Designing a minibinder against a HigA-family antidote protein

The surface to be covered has two characters. One part is greasy and aromatic, made by a loop near the front of the target and by a later helix; the other is a helix lined with acidic side chains. The target is an addiction module antidote protein of the HigA family, from bacteria, and the binder is a minibinder of 68 residues. All structures and outcomes here are computed, not measured: they are what a structure prediction model expects, and real binding may differ.

The target sequence is: MDNKKRPYRAIPPGEILKEELDTRGWTQGDFAEITGKPLQAINAIIIGKKAITPETAILFSEALGTSPEFWLNLEDSYRNDRR
The starting binder is: EESFFPFLDEDLEEELLRFAAELETAPDREELEEVLEEIKEHLEDVGDADVRILLRFMIRNVARRLEQ

The predicted pose of the binder on its target:
Amino acid sequence: MDNKKRPYRAIPPGEILKEELDTRGWTQGDFAEITGKPLQAINAIIIGKKAITPETAILFSEALGTSPEFWLNLEDSYRNDRR
Amino acid sequence: EESFFPFLDEDLEEELLRFAAELETAPDREELEEVLEEIKEHLEDVGDADVRILLRFMIRNVARRLEQ
């Protein structure tokens, strides 16, 4: 018996974000300042309590150099896995 | 939805999924370290920021597992 919907586990976007901030040596507070988001919002996204919205994806892409679609697609994949 | 990275080039997504599978199936610490070095070497060649962030995530994930 296998789970055909998920050959690999969906990766929470907050986990990817946290690891990238650690790689860059940025605190969550640093990232909040860079993106203009409240620290509480950044933390909630990292621990998985808040979804990444299109507005947030744009801010993250600008701060980190990714495409906005990267964050939105990660969020969509994670949400679909949790249904 | 069959892919976790549908927004990536198909060849790049396939490589990332191979690395993920190798990491999940590595039988011991030595094999895990070999996969880690392959990921780091691949990172040196990749210019796509989306792929680079995923490779860095994998590197850190492996590093945590090696600390156990």
């Amino acid at each position: 018996m296998d789970n055909k919907k998920r050959p690999y586990r969906a990766i929470p976007p907050g986990e990817i974000l946290k690891e990238e901030l650690d790689t860059r040596g940025w605190t969550q507070g640093d990232f909040a300042e860079i993106t203009g988001k409240p620290l509480q919002a950044i933390n909630a996204i990292i621990i998985g309590k808040k979804a990444i919205t299109p507005e947030t994806a744009i801010l993250f892409s600008e701060a980190l150099g990714t495409s906005p679609e990267f964050w939105l697609n990660l969020e969509d994949s994670y949400r679909n896995d949790r249904r | 939805e069959e892919s976790f990275f549908p927004f990536l080039d198909e060849d790049l997504e396939e490589e990332l999924l191979r690395f993920a599978a190798e990491l999940e199936t590595a039988p011991d610490r030595e094999e895990l370290e070999e996969v880690l070095e392959e990921i780091k070497e691949h990172l040196e060649d990749v210019g796509d920021a989306d792929v680079r962030i995923l490779l860095r995530f994998m590197i850190r994930n492996v590093a945590r597992r090696l600390e156990q």

On the target, the front loop runs from Arg6 to Ile11, the acidic helix offers Glu15, Glu19, Glu20 and Asp22, and the later region includes Ser67, Phe70, Asn73 and Leu74. In the starting model, the binder's N-terminal loop places Phe4 on the front loop and Phe7 on Phe70 and Asn73. Its helix 3 sets Asp50 beside Ser67, Phe57 against Ile11 and Ile16, and Arg56, Arg60 and Arg64 near the acids.

What happens when the starting design, the first parent, takes E2L/P27R? The candidate ranks higher and becomes the new parent. Binder Glu2, in the N-terminal loop, only grazes target Pro7, whereas Leu2 packs against Tyr8. A greasy side chain probably suits that aromatic neighbor better than a charged one. Residue 27, also in a loop, has no steady contact before or after, so its share is unclear.

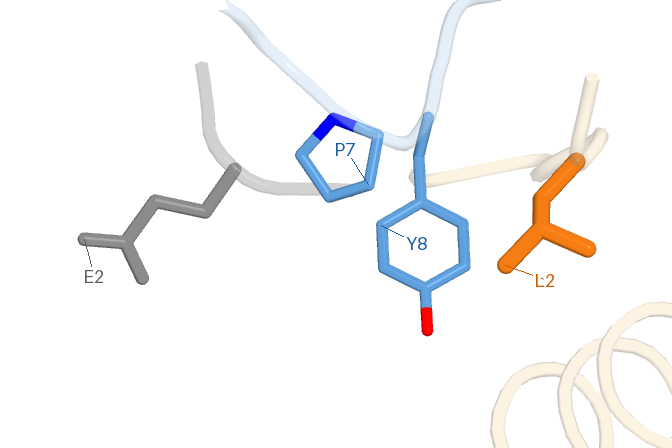
E2L is shown with the old side chain in gray, the new one in orange, and target residues Pro7 and Tyr8 in blue. In every panel, a dashed line is a polar contact in that particular model; the text goes by what most predictions agree on, which may be fewer bonds.

Does I53V/R56H, two mutations in helix 3, change the picture? Predicted affinity increases, and both are carried forward. Val53 is smaller than Ile53 and keeps Glu20 and Phe70 while giving up Thr66. Arg56 forms a salt bridge with Glu20 but lies near the like-charged Arg24; His56 hydrogen-bonds to Glu20 and packs on Thr23. Easing that repulsion may help, though the pair is not separated.

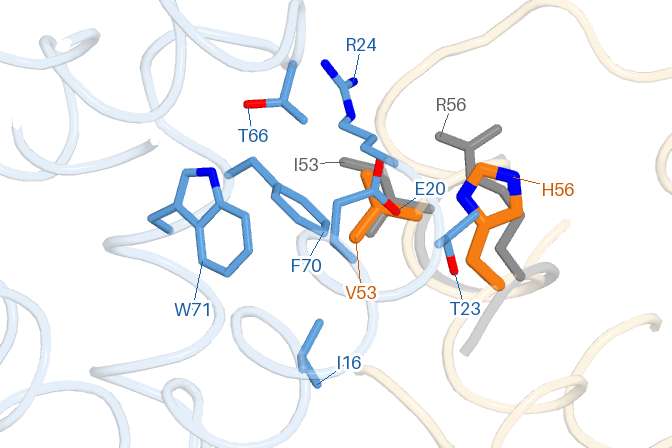
I53V and R56H are shown near target residues Glu20, Thr23, Arg24 and Phe70.

How does the parent respond to E1S/F7P in its N-terminal loop? The candidate ranks about level, so the parent stays. Ser1 loses a backbone-to-backbone hydrogen bond with target Arg6. Pro7, smaller than Phe7 and not aromatic, keeps Asn73 but leaves Phe70 and Leu74. The pose also shifts, and Phe4 and Phe5 lose contacts. Those losses do not explain a level result.

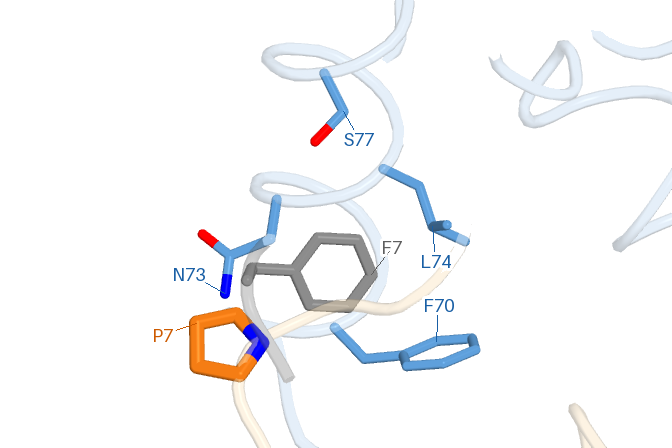
F7P is shown near target residues Phe70, Asn73, Leu74 and Ser77.

What if E1S comes with D11I instead? The modelled interface is essentially unchanged in rank, and the parent stays. Ser1 again lacks the backbone bond to Arg6. Residue 11, in helix 1, has no steady target contact as Asp or as Ile, which may be why exchanging a charge for a greasy group matters little here.

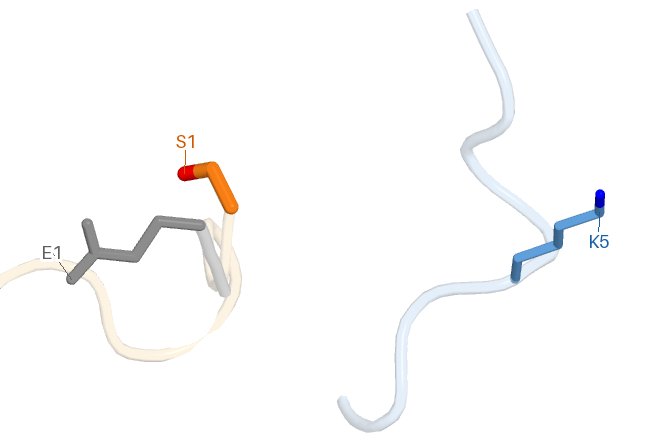
E1S is shown near target residue Lys5.

Consider F4D/E24M/R60K, which touches the loop, helix 1 and helix 3. This candidate is expected to hurt, and it is set aside. Phe4 packs on Tyr8, while Asp4 forms a salt bridge with Arg9 instead. Glu24 loses its hydrogen bond to Tyr8 on becoming Met. Lys60 still packs on Glu19 and Asp22, but the salt bridges of Arg60 are gone. One new charge pair probably does not repay these losses, whose shares cannot be divided.

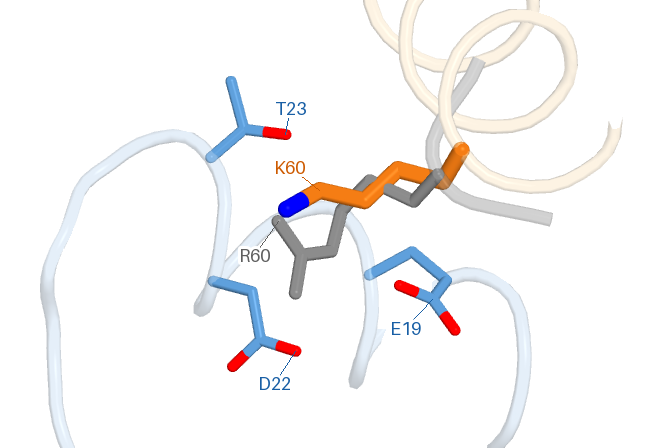
R60K is shown near target residues Glu19, Asp22 and Thr23.

Can the parent accept F7L/D50Y? Predicted affinity falls sharply, and the parent stays. Phe7 packs on Phe70, Asn73 and Leu74; Asp50, in helix 3, hydrogen-bonds to Ser67, including its backbone. The model no longer places the candidate with confidence, so its new contacts cannot be read. Tyr50 lacks the negative charge of Asp50, a possible cause, but Leu7 may contribute too.

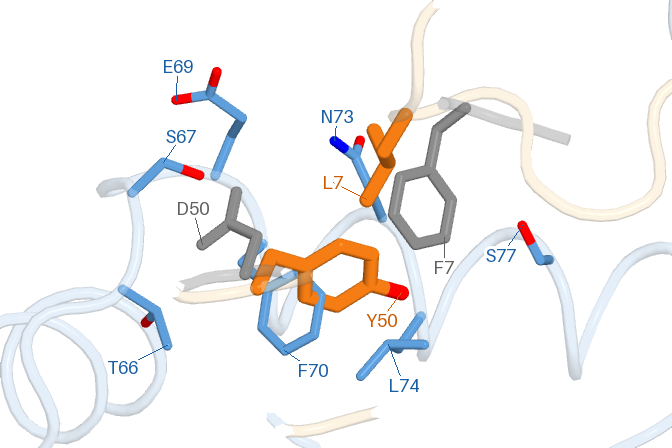
D50Y and F7L are laid onto the earlier design's pose, near target residues Ser67, Phe70, Asn73 and Leu74.

And F57M/R60Y, both in helix 3? The candidate ranks far lower and is not kept. In the parent, Phe57 packs among Ile11, Glu15, Ile16 and Glu19, and Arg60 forms salt bridges with Glu19 and Asp22. Again the model settles on no reliable placement. Tyr60 has no positive charge to offer the acids, which may be part of the trouble; Met57 is not tested apart from it.

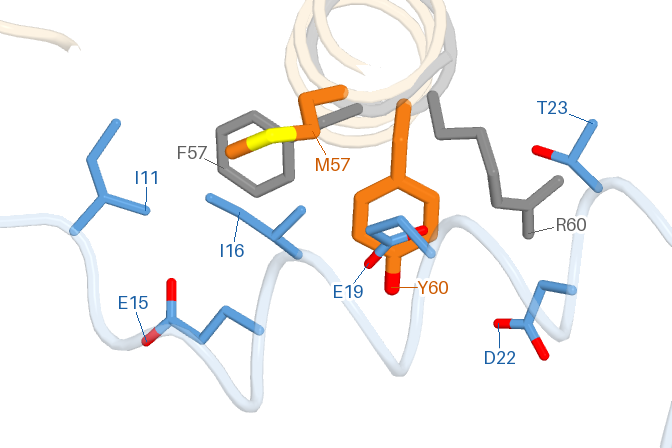
R60Y and F57M are laid onto the earlier design's pose, near target residues Ile11, Glu15, Ile16, Glu19 and Asp22.

What does F7E/E10G do? The modelled interface deteriorates, and the parent remains. Glu7 only brushes Asn73, where Phe7 also covers Phe70 and Leu74, and the pose shifts. A charged side chain is likely a poor match for that greasy patch. Residue 10, in helix 1, has no steady contact in either form.

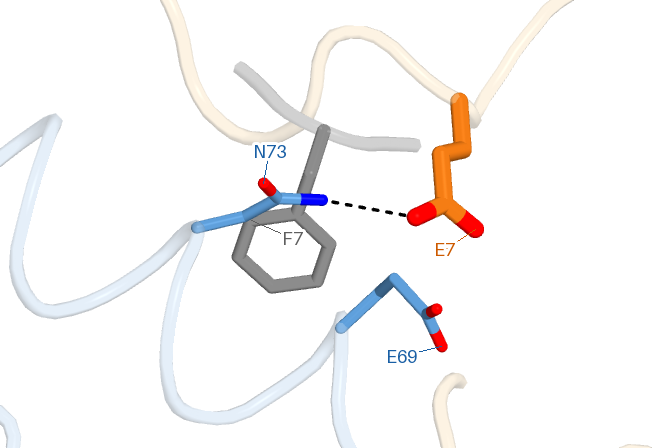
F7E is shown near target residues Glu69 and Asn73.

Suppose helix 3 takes A49L/D50Y/R60K together. The candidate ranks far lower, leaving the parent in place. Before the change, Ala49 packs on Thr66, Asp50 holds Ser67, and Arg60 pairs with Glu19 and Asp22. Afterwards no pose is trustworthy. Leu49 is bulkier than Ala and Tyr50 loses the acid, so either could disturb the fit, but the set cannot be untangled.

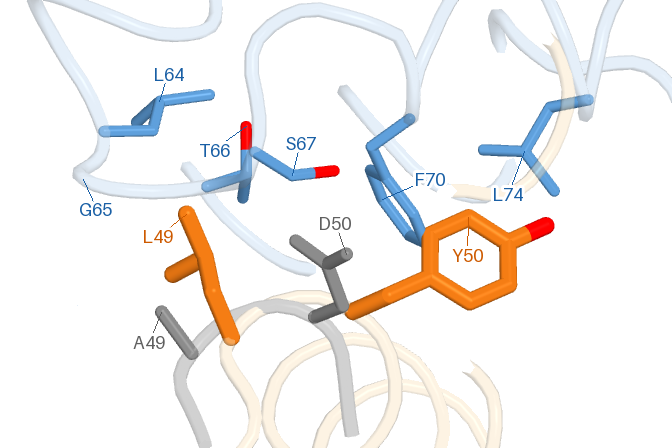
D50Y and A49L are laid onto the earlier design's pose, near target residues Gly65, Thr66, Ser67 and Phe70.

Would N61Q alter the outcome when added to E1S/D11I? There is no real difference in rank, and the parent stays. Gln61, in helix 3, makes only slight contact with Glu19, while Ile11 now packs on target Phe70. Phe4 and Phe5 meanwhile lose contacts with Tyr8, Ile11 and Ile16. Gains and losses may roughly cancel.

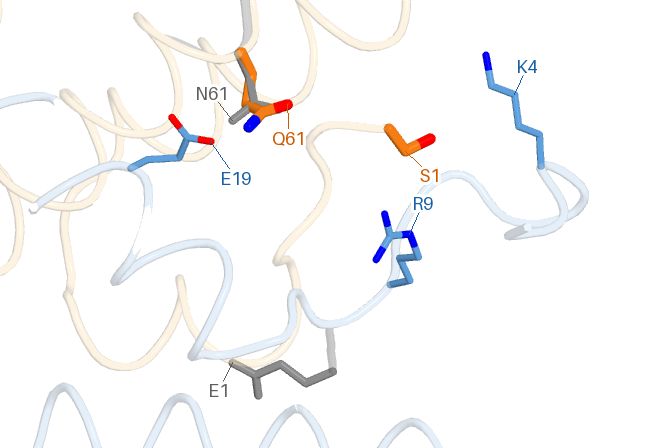
E1S and N61Q are shown near target residues Lys4, Arg9 and Glu19.

Next, what of E1S/S3P/E10H? This one is expected to help, and all three mutations enter the new parent. Ser1 packs on Arg9. Ser3 gives up backbone hydrogen bonds with Arg6 and Tyr8, and Pro3 packs on Ile11, a plausible greasy match. Neighboring Leu2 gains backbone hydrogen bonds with Pro7 and Arg9 and packs on Tyr8. His10 touches nothing steadily. E1S came out level in other company, but no single mutation here can claim the gain.

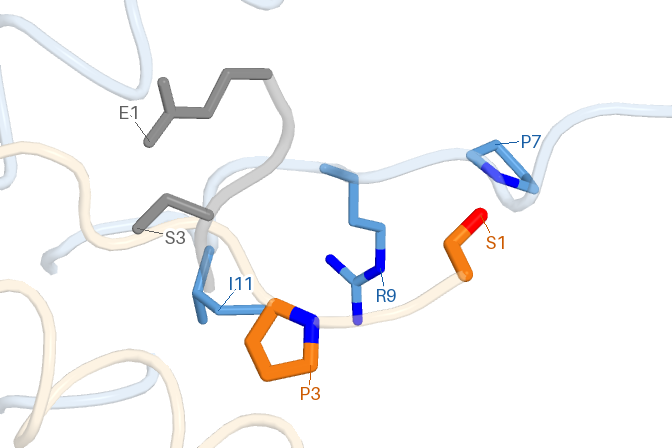
S3P and E1S are shown near target residues Pro7, Arg9 and Ile11.

How does the new parent fare with L2G/A49E/D50E? Much worse: predicted affinity drops steeply, and the parent stays. Gly2 has no side chain to pack on Tyr8, and the backbone bonds there disappear. Glu49 gains a salt bridge with Arg24, and Glu50 keeps its hydrogen bonds to Ser67. Losing the greasy Leu2 contact is one likely cause, but the three are not tested apart.

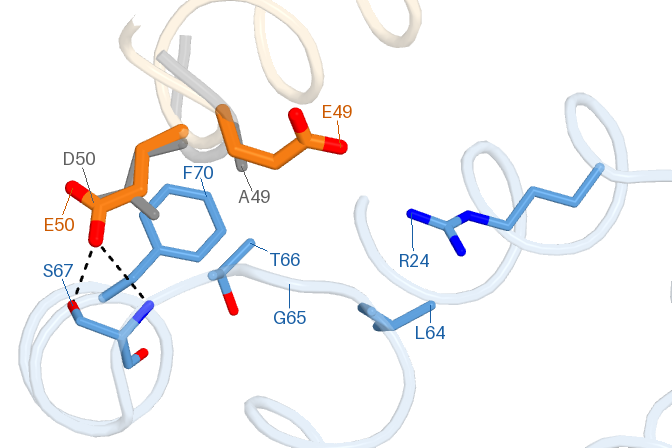
D50E and A49E are shown near target residues Arg24, Gly65, Thr66, Ser67 and Phe70.

What follows from L8I/R60K? The candidate ranks lower, so neither mutation is kept. Leu8, in the N-terminal loop, has no steady contact, yet Ile8 packs on Phe70, Asn73 and Leu74. Lys60 holds Asp22 but loses the salt bridge with Glu19. The pose shifts, and Leu2 loses its backbone bonds. The added packing evidently does not make up for the rest.

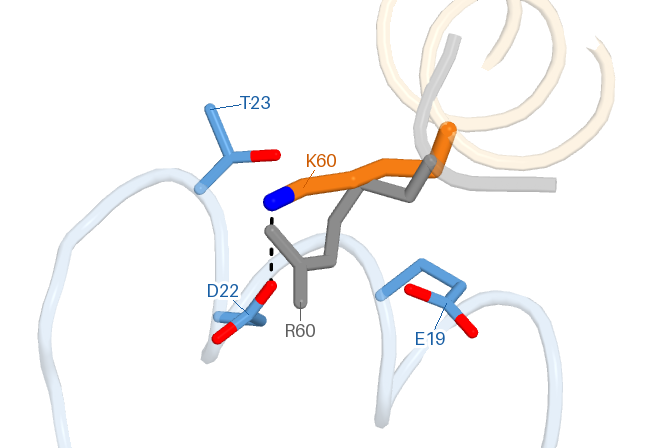
R60K is shown near target residues Glu19, Asp22 and Thr23.

Is A49Q/H56Q tolerated in helix 3? It is expected to hurt, and the parent stays. Gln49 adds a hydrogen bond to the backbone of Leu64 and still packs on Thr66. Gln56 keeps Thr23 but loses the hydrogen bond to Glu20, and Val53 leaves Trp71. The lost bond may outweigh the gained one, though the pairing leaves this open.

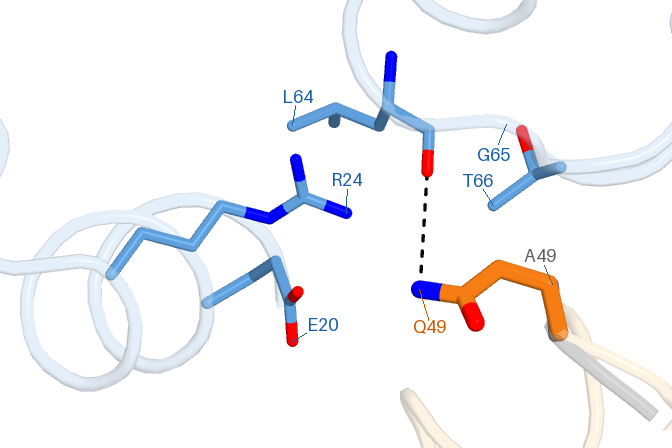
A49Q is shown near target residues Glu20, Arg24, Leu64, Gly65 and Thr66.

What becomes of the parent with A49D/R60L? The modelled interface deteriorates badly, and the mutations are dropped. Asp49 packs on Gly65 rather than Thr66. Leu60 touches only Glu19, and both salt bridges vanish. An uncharged side chain cannot answer two acids, which probably accounts for some of the fall.

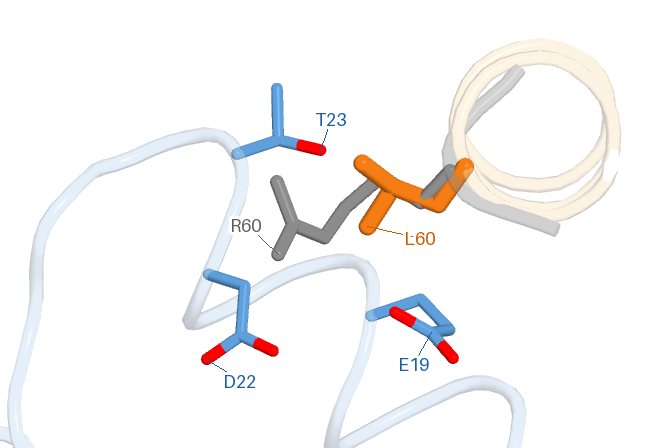
R60L is shown near target residues Glu19, Asp22 and Thr23.

Now F5Y/E22R/N61Q, spread over the loop, helix 1 and helix 3: where does it land? It ranks higher and becomes the parent. The contacts do not say why. Tyr5 keeps Leu74 but leaves Ile11, Arg22 has no steady contact, and Gln61 just reaches Glu19. Binder Arg64 even comes close to the like-charged Lys18.

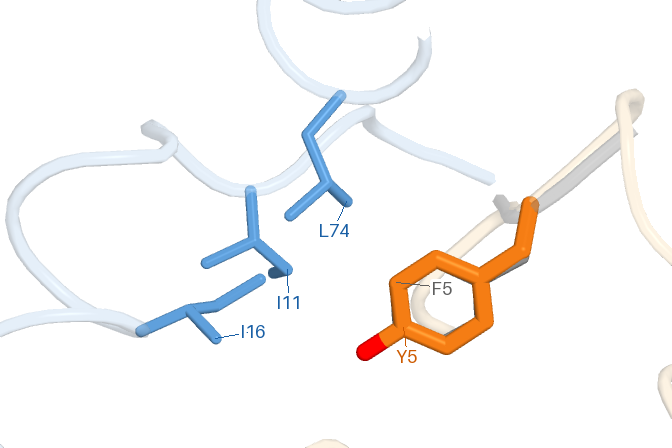
F5Y is shown near target residues Ile11, Ile16 and Leu74.

Does F4D/E24M behave differently here, without R60K? It ranks far below the parent and is rejected. Phe4 packs on Tyr8, Arg9 and Ala10, with a backbone hydrogen bond to Arg9; Asp4 has only a salt bridge with Arg6. Met24 does pack on Tyr8, but Leu2 loses its backbone bonds. One charge pair seems a poor trade for the aromatic packing.

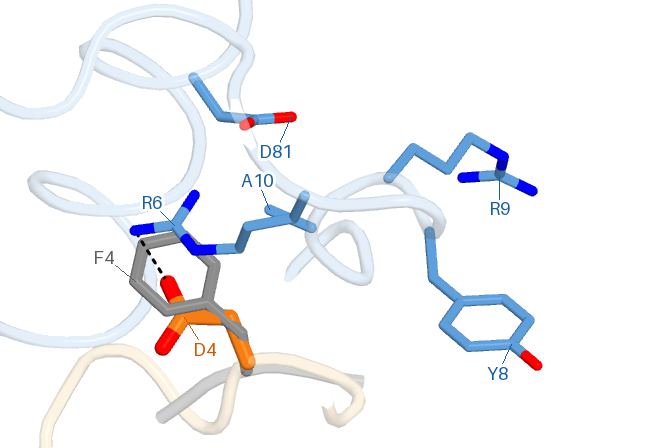
F4D is shown near target residues Arg6, Tyr8, Arg9 and Ala10.

What if the loop takes S1D/F4L? Predicted affinity decreases greatly, and the parent stays. Asp1 barely meets Arg6, where Ser1 packs on Pro7 and Tyr8. Leu4 keeps Tyr8 but not Arg9 or Ala10, and Leu2 lets go of Tyr8. Leu is greasy but smaller than Phe and not aromatic, which may limit its reach.

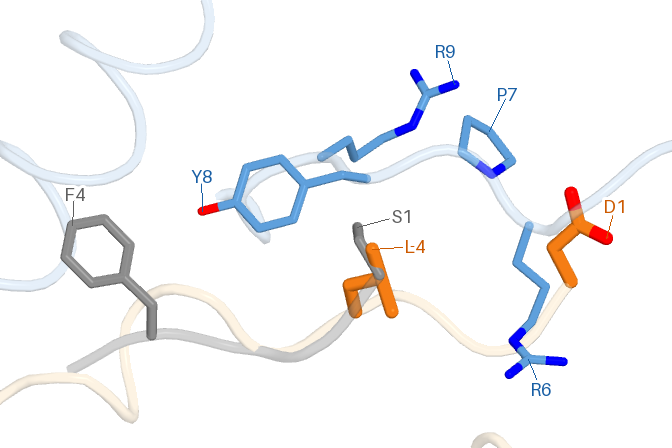
F4L and S1D are shown near target residues Arg6, Pro7, Tyr8 and Arg9.

Finally, can helix 3 carry D50G/F57Y? The candidate ranks far lower, and the parent stands. Tyr57 keeps every contact of Phe57 and adds a hydrogen bond to Glu15. Gly50, with no side chain, loses the hydrogen bonds to Ser67. That loss is the likelier culprit, though the pose also shifts and the mutations are not separated.

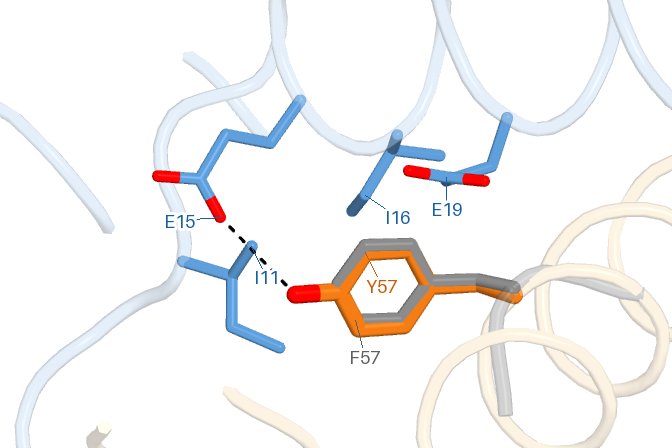
F57Y is shown near target residues Ile11, Glu15, Ile16 and Glu19.

The best design overall is therefore the parent that carries F5Y/E22R/N61Q on top of the earlier accepted mutations, and it is predicted to rank far above the start: SLPFYPFLDHDLEEELLRFAARLETARDREELEEVLEEIKEHLEDVGDADVRVLLHFMIRQVARRLEQ

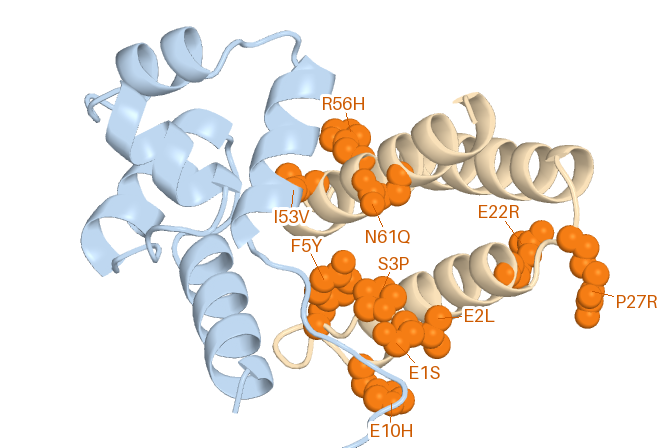
The whole final complex is shown with the target in pale blue, the binder in pale orange, and side chains that differ from the start as orange spheres.

What does this target want from a binder? The predictions favor a greasy N-terminal loop: Leu2 by Tyr8, Pro3 by Ile11, and an aromatic Phe4 across Tyr8, Arg9 and Ala10. Phe7 suits the patch around Phe70 and Leu74; Glu there ranks lower, although Pro, tried with E1S, comes out level. In helix 3, they favor Asp50 for Ser67, Phe57 for the Ile11 and Ile16 pocket, and Arg60 for Glu19 and Asp22, where even Lys appears only in candidates that rank lower. His56 fits beside Glu20, and small Ala49 outlasts Leu, Glu, Gln and Asp. What to avoid, then, is acid in place of the loop's aromatics, loss of the acid at 50, and loss of positive charge at 60. Most of these mutations were tried in company, so each lesson is a leaning, not a proof.